Mutations in a nanobody designed against an ATP synthase delta/epsilon domain

The starting design was a 121-residue nanobody modelled against strands and loops of an ATP synthase F1 complex delta/epsilon subunit N-terminal domain-containing protein from the Parcubacteria group.

Target: MRVSIHSIQSTLFEGEAEKVIAATPLGQMTVLDHHMPLISRLNGPVVTLAQKNGAQSDIPLAGGFLEVRPGSRVVILAEV

Starting design: QWQLVESGGGLVQAGGSLRLSCTASGFTVSDVHAAWYRQTAGNEREWVAFIYPTDSLNYAKSVKGRFTISRDNAKNTVYLQMNSLKPEDTAVYYCATWRSNRVRVRMDHYWGQGTPVTVSS

Folding the sequences together gives this model.
């Protein structure tokens, strides 16, 4: 799925990921390909992006919002 | 050119304390996110504590109240004070930071080599 992560100042990430793992006020959330549309608040300290090869990377953020859009697109607005 | 050098790991008995240090070169620790991660055998690295450029802090639930992350800008060093250590805290501890990569439009991770911590029962 396509993932974009933006702060007010810059784009922190633009690329593909197999999974997006994030903390929400209600607990941990995992977004996979073809996930239904939603909008969620995020808690810090990171969003984790997992790749098909098993690689993981953490993108730091203090909070923000995550939106799942149609077409397997995830947009994150990050407070840094 | 960005480098992180970790120290302070070792063997300690349960209930004991250790202080880990992570000294940076090539950048100023106050300008970046800094974090401690840990890794046990057969598992992925997990975050333990974060310090933001604003000096806001965040801790994993398993260590909150026992661990304290801090930094000393004069020494360009990030610390992890670990108190009331448990055998479950046994891991290799890594200092981490991030650098924006404008060419690839992503954040690049930088890690130290790790410092092993063993907590015996």
């Amino acid at each position: 799925m396509r993932v974009s992560i933006h702060s007010i100042q810059s784009t922190l990430f633009e690329g593909e990921a197999e999974k997006v793992i994030a903390a929400t006020p209600l607990g941990q959330m995992t977004v996979l390909d073809h996930h239904m549309p939603l909008i969620s608040r995020l808690n810090g300290p990171v969003v984790t992006l997992a790749q098909k090869n098993g690689a993981q990377s953490d993108i730091p953020l203090a909070g923000g919002f995550l939106e799942v859009r149609p077409g397997s697109r995830v947009v994150i607005l990050a407070e840094v | 050119q960005w480098q992180l050098v970790e120290s302070g790991g070792g063997l300690v008995q349960a209930g004991g304390s250790l202080r880990l240090s992570c000294t940076a070169s090539g950048f100023t620790v106050s300008d970046v996110h800094a974090a401690w991660y840990r890794q046990t055998a057969g598992n992925e690295r997990e975050w333990v504590a974060f310090i933001y450029p604003t000096d806001s802090l965040n801790y994993a639930k398993s260590v909150k109240g026992r661990f304290t992350i801090s930094r000393d800008n004069a020494k360009n060093t990030v610390y992890l004070q670990m108190n009331s250590l448990k055998p479950e805290d046994t891991a290799v501890y890594y200092c981490a930071t991030w650098r924006s990569n404008r060419v690839r439009v992503r954040m690049d991770h930088y890690w130290g080599q790790g410092t092993p911590v063993t907590v015996s029962s």

Numbering was sequential along each chain. Binder residues W47, F50, Y52 and N58 gathered around target P45, while binder H33, W98 and M107 met target P60. CDR3 ran alongside target residues 11 to 14, and framework Y37 hydrogen-bonded to target D58. All structures and binding outcomes were predictions, untested by experiment.

1. Following W to Y at position 98, the binder was predicted to bind far more weakly. This CDR3 tryptophan had rested on target P60 and hydrogen-bonded to the D58 backbone. The variant could not be placed reliably, and the start remained the running best.

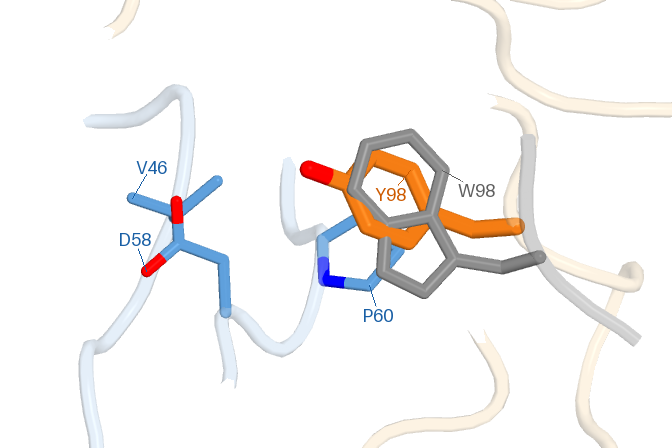
W to Y at position 98 overlaid on the earlier pose, with the old side chain gray, the new orange, and target V46, D58 and P60 blue. Here and below, any dashes link polar atoms that lie close in one sampled model; the text goes by what most predictions agree on, which may be fewer bonds.

2. All told, the variant with Y to N at position 52 bound far more weakly in the prediction. The CDR2 tyrosine had contacted target P45, L61 and A62 and hydrogen-bonded to the L61 backbone. Asparagine, probably too short to span that patch, gave no dependable pose.

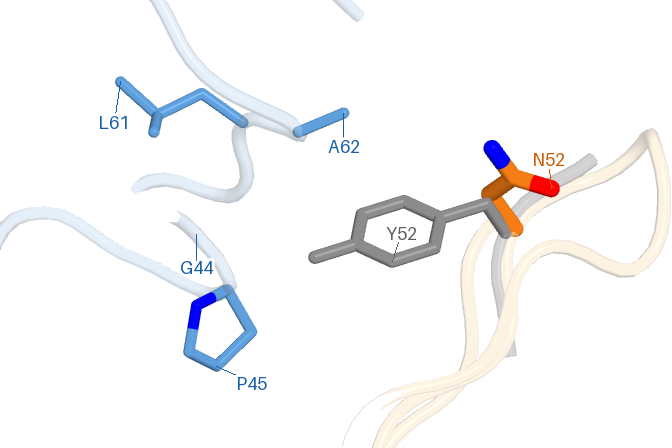
Y to N at position 52 overlaid on the earlier pose, near target P45, L61 and A62.

3. Next to the running best, P to I at position 53 gave better predicted binding and was carried forward. Neither residue held a steady target contact, but binder Y52 gained target P60, and binder T54 gained a hydrogen bond to the target V80 backbone. Removing proline may have let CDR2 settle closer.

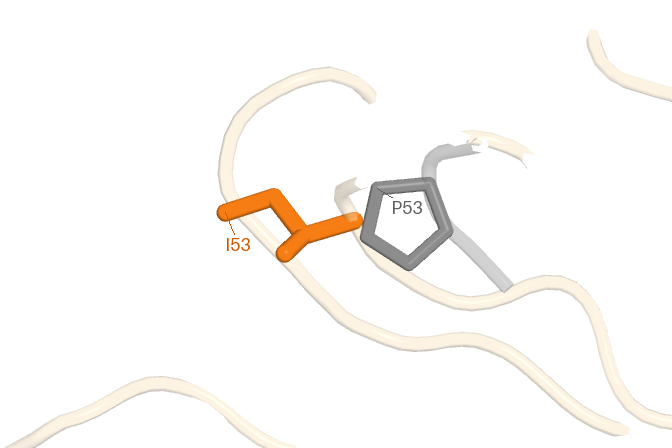
P to I at position 53, with no target residue close enough to draw.

4. After N to D at position 58, predicted binding was far weaker. The CDR2 asparagine had only grazed target G44 and P45, yet aspartate left the pose uncertain. Such light contacts did not explain the loss.

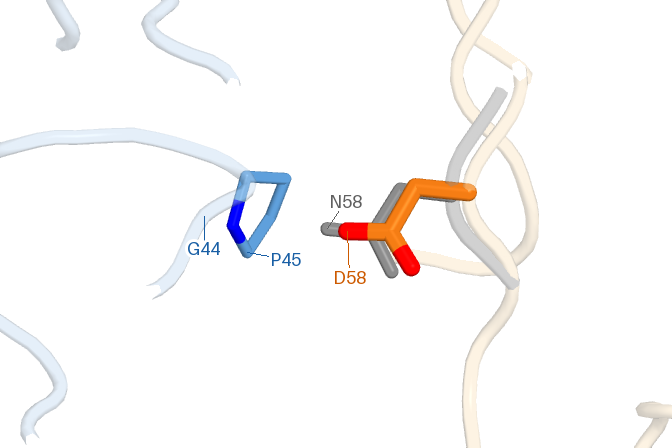
N to D at position 58 overlaid on the earlier pose, near target G44 and P45.

5. Overall, V to R at position 105 strengthened computed binding and was kept. This CDR3 position exchanged contact with target T11 for a main-chain hydrogen bond with E14. Binder R106 also bonded to the target E14 backbone, suggesting a better-aligned loop.

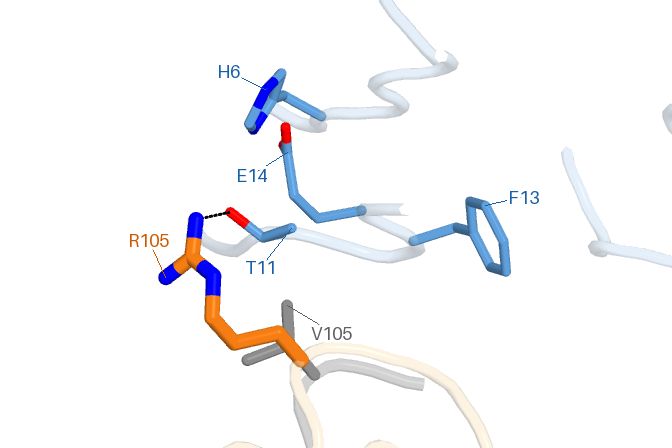
V to R at position 105, near target T11, F13 and E14.

6. Compared with the running best, the variant with S to L at position 100 was predicted to bind about equally well and was not kept. Serine had brushed target T11, and leucine only skimmed S10, T11 and L12, apparently burying little more surface.

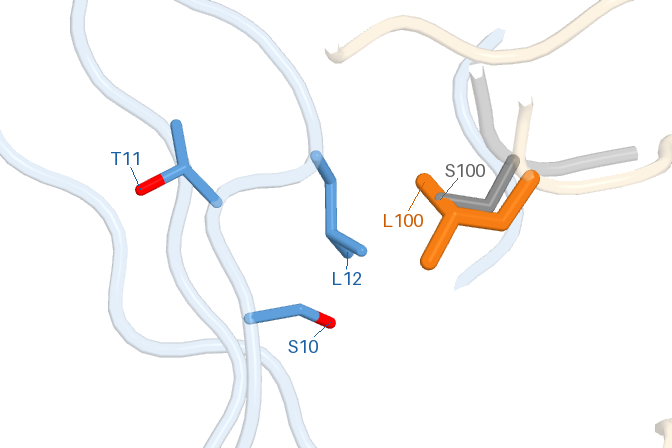
S to L at position 100, near target S10, T11 and L12.

7. Following F to S at position 50, modelled binding was far weaker. The CDR2 phenylalanine had covered target P45 and V46. Small, polar serine presumably left this nonpolar patch exposed, and no reliable pose emerged.

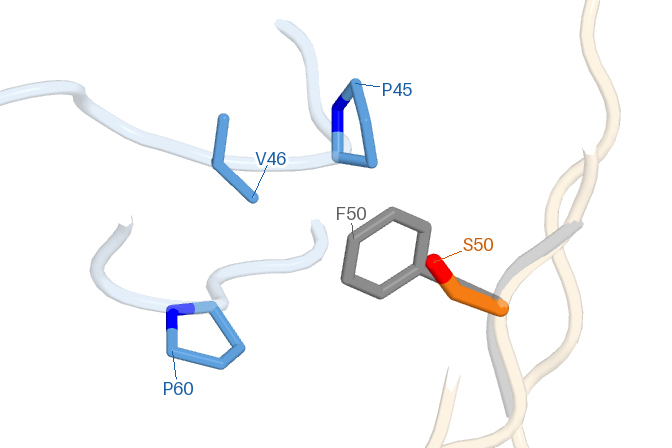
F to S at position 50 overlaid on the earlier pose, near target P45, V46 and P60.

8. On balance, F to M at position 50 weakened predicted binding. Methionine kept target P45 and traded V46 for P60, while binder Y52 and N58 lost their contacts with target P45. A flexible chain may have supported this cluster less well than a ring.

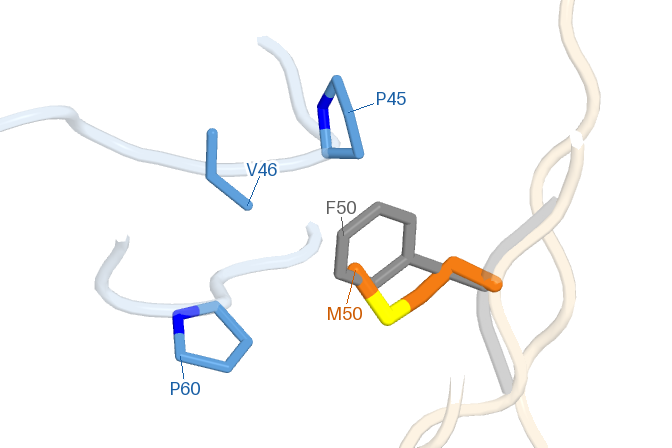
F to M at position 50, near target P45, V46 and P60.

9. Against the running best, R to G at position 105 with M to Y at position 107 gave worse computed binding. Glycine lost the main-chain bond to target E14, whereas tyrosine kept target L12 and P60 and added I59. Glycine may have loosened the loop, but neither mutation was tested alone.

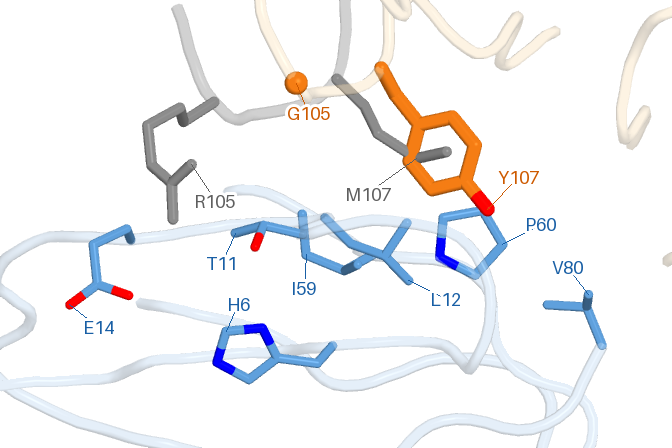
R to G at position 105 and M to Y at position 107, near target L12, E14, I59 and P60.

10. Following M to F at position 107 and H to T at position 109, the binder was predicted to bind more strongly and became the running best. Phenylalanine added target I59 to methionine's contacts with L12 and P60, plausibly filling this hydrophobic patch better. Position 109 had no steady contact before or after, though its contribution could not be separated.

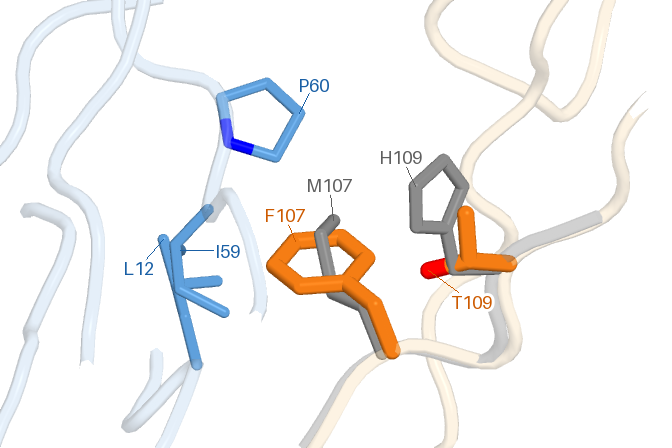
M to F at position 107 and H to T at position 109, near target L12, I59 and P60.

11. All told, Y to G at position 52 made predicted binding far weaker. Tyrosine had hydrogen-bonded to the backbones of target P45 and L61 and lain against P60 and A62, whereas glycine merely grazed V80. The binder shifted, and its Y37 lost the bond to target D58.

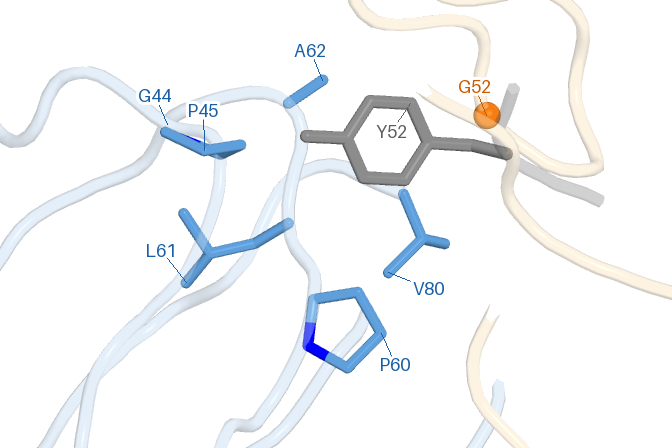
Y to G at position 52, near target P45, L61, A62 and V80.

12. Next to the running best, R to F at position 105 gave worse modelled binding. Phenylalanine kept the contacts with target F13 and E14, including the main-chain bond, and added T11. It lacked the salt bridge that arginine by then made with target E14, a likely reason for the decline.

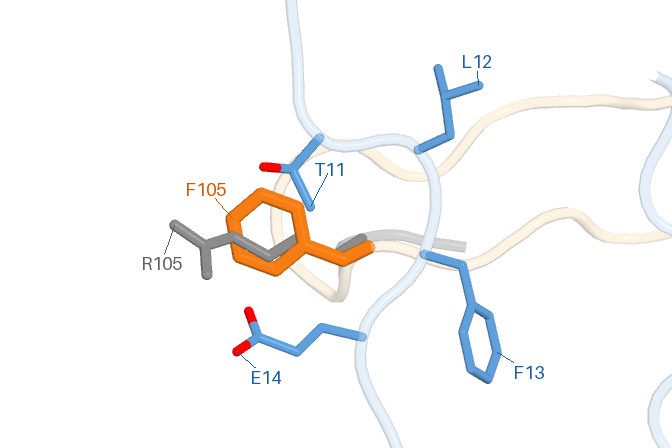
R to F at position 105, near target T11, F13 and E14.

13. After F to L at position 107, the binder was expected to bind about as strongly as before, and phenylalanine was retained. Leucine kept target L12 and P60, lost I59 and formed a main-chain bond with L12. Gains and losses along CDR3 seemed to offset each other.

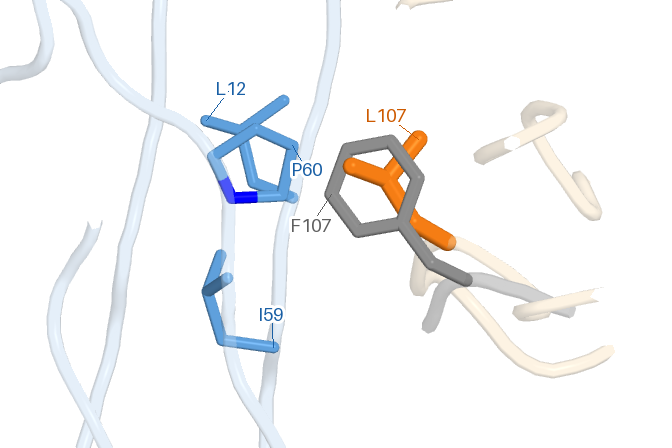
F to L at position 107, near target L12, I59 and P60.

14. Taken together, F to M at position 50 and R to Y at position 105 greatly weakened predicted binding. Methionine held target P45 but lost V46 and P60, and tyrosine lost both the salt bridge and the main-chain bond to target E14. Methionine alone had been unfavorable in step 8, and both mutations probably contributed here.

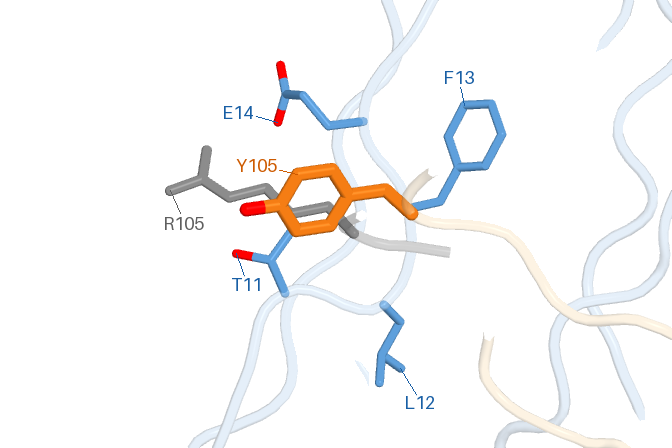
R to Y at position 105, near target T11, F13 and E14.

15. Relative to the running best, F to L at position 50 gave far worse computed binding. Leucine scarcely reached target P45, V46 and P60, against which the ring had rested. Hydrophobicity without the ring's size and shape appeared insufficient.

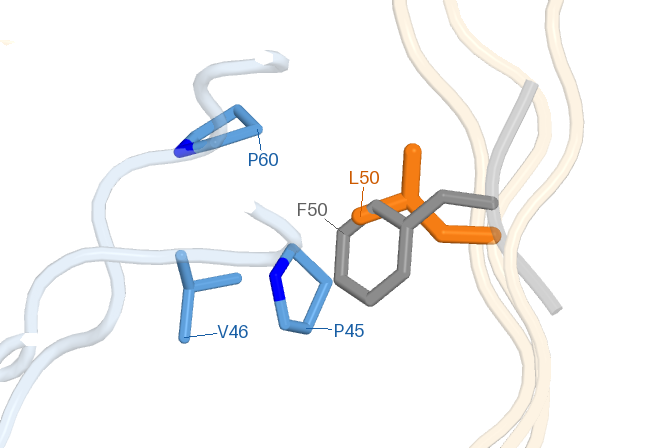
F to L at position 50, near target P45, V46 and P60.

16. Following N to V at position 58 and R to K at position 105, predicted binding was weaker. Valine met target P45 more lightly than asparagine had. Lysine preserved the salt bridge and main-chain bond to target E14 but exchanged F13 for T11. Either mutation could have been responsible.

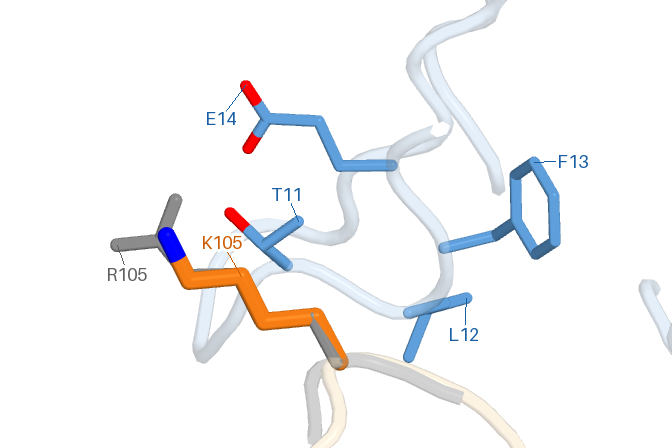
R to K at position 105, near target T11, F13 and E14.

17. Altogether, W to Y at position 98, S to L at position 100 and F to W at position 107 strengthened predicted binding, and all were kept. Binder W107 retained target L12, I59 and P60 and added a hydrogen bond to the L12 backbone, which a phenylalanine ring cannot donate. Binder Y98 lay against target D58 and P60 without the former backbone bond, and binder L100 brushed target T11 and L12. Steps 1 and 6 pointed toward W107 as the source of the gain, but no variant isolated it.

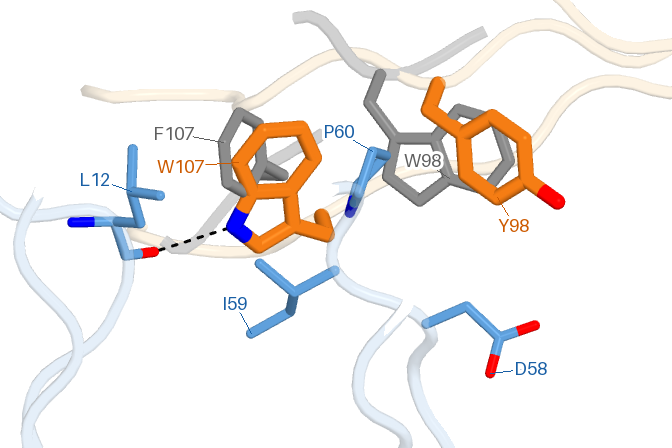
W to Y at position 98 and F to W at position 107, near target L12, D58, I59 and P60.

18. Next to the running best, Y to E at position 52 with S to G at position 56 gave far worse predicted binding. The variant had no trustworthy placement. Serine had only skimmed target A62 and V80, so replacing the well-packed, hydrogen-bonded tyrosine with a charged side chain was the likelier cause.

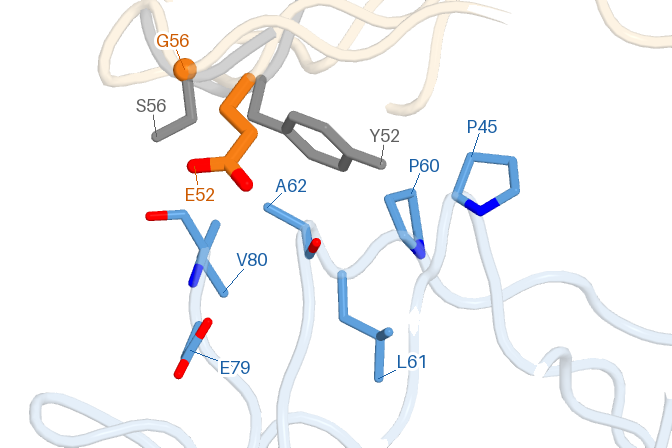
Y to E at position 52 and S to G at position 56 overlaid on the earlier pose, near target P45, L61, A62 and V80.

The best design overall came from step 17. It carried I53, Y98, L100, R105, W107 and T109, had a confidently modelled interface, and was predicted to bind far better than the start.

Final design: QWQLVESGGGLVQAGGSLRLSCTASGFTVSDVHAAWYRQTAGNEREWVAFIYITDSLNYAKSVKGRFTISRDNAKNTVYLQMNSLKPEDTAVYYCATYRLNRVRRRWDTYWGQGTPVTVSS

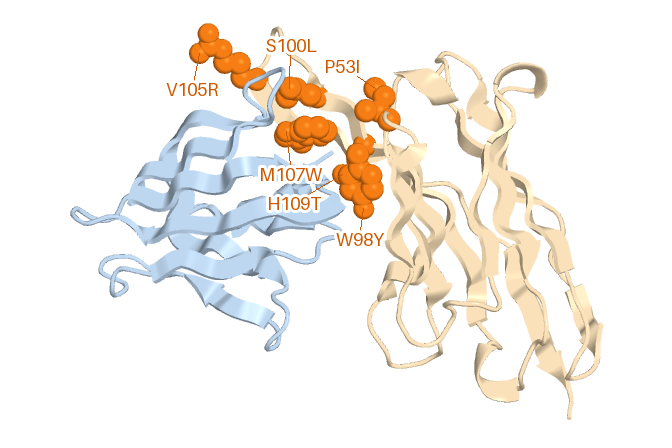
The final complex, with the target pale blue, the binder pale orange, and side chains differing from the start as orange spheres.

The predictions favored aromatic side chains over the nonpolar surface around target P45 and P60. Binder F50 covered target P45 and V46, and binder Y52 combined packing with hydrogen bonds to the target backbone. Position 107 suited a large hydrophobic residue against target L12, I59 and P60, with tryptophan in the best design. Position 98 placed another ring on target P60, although tyrosine there fared well only alongside other mutations. The predictions also favored isoleucine over proline at 53, asparagine at 58, and arginine at 105 beside target E14. They disfavored non-aromatic replacements at 50 and 52, aspartate at 58, and uncharged replacements for arginine at 105.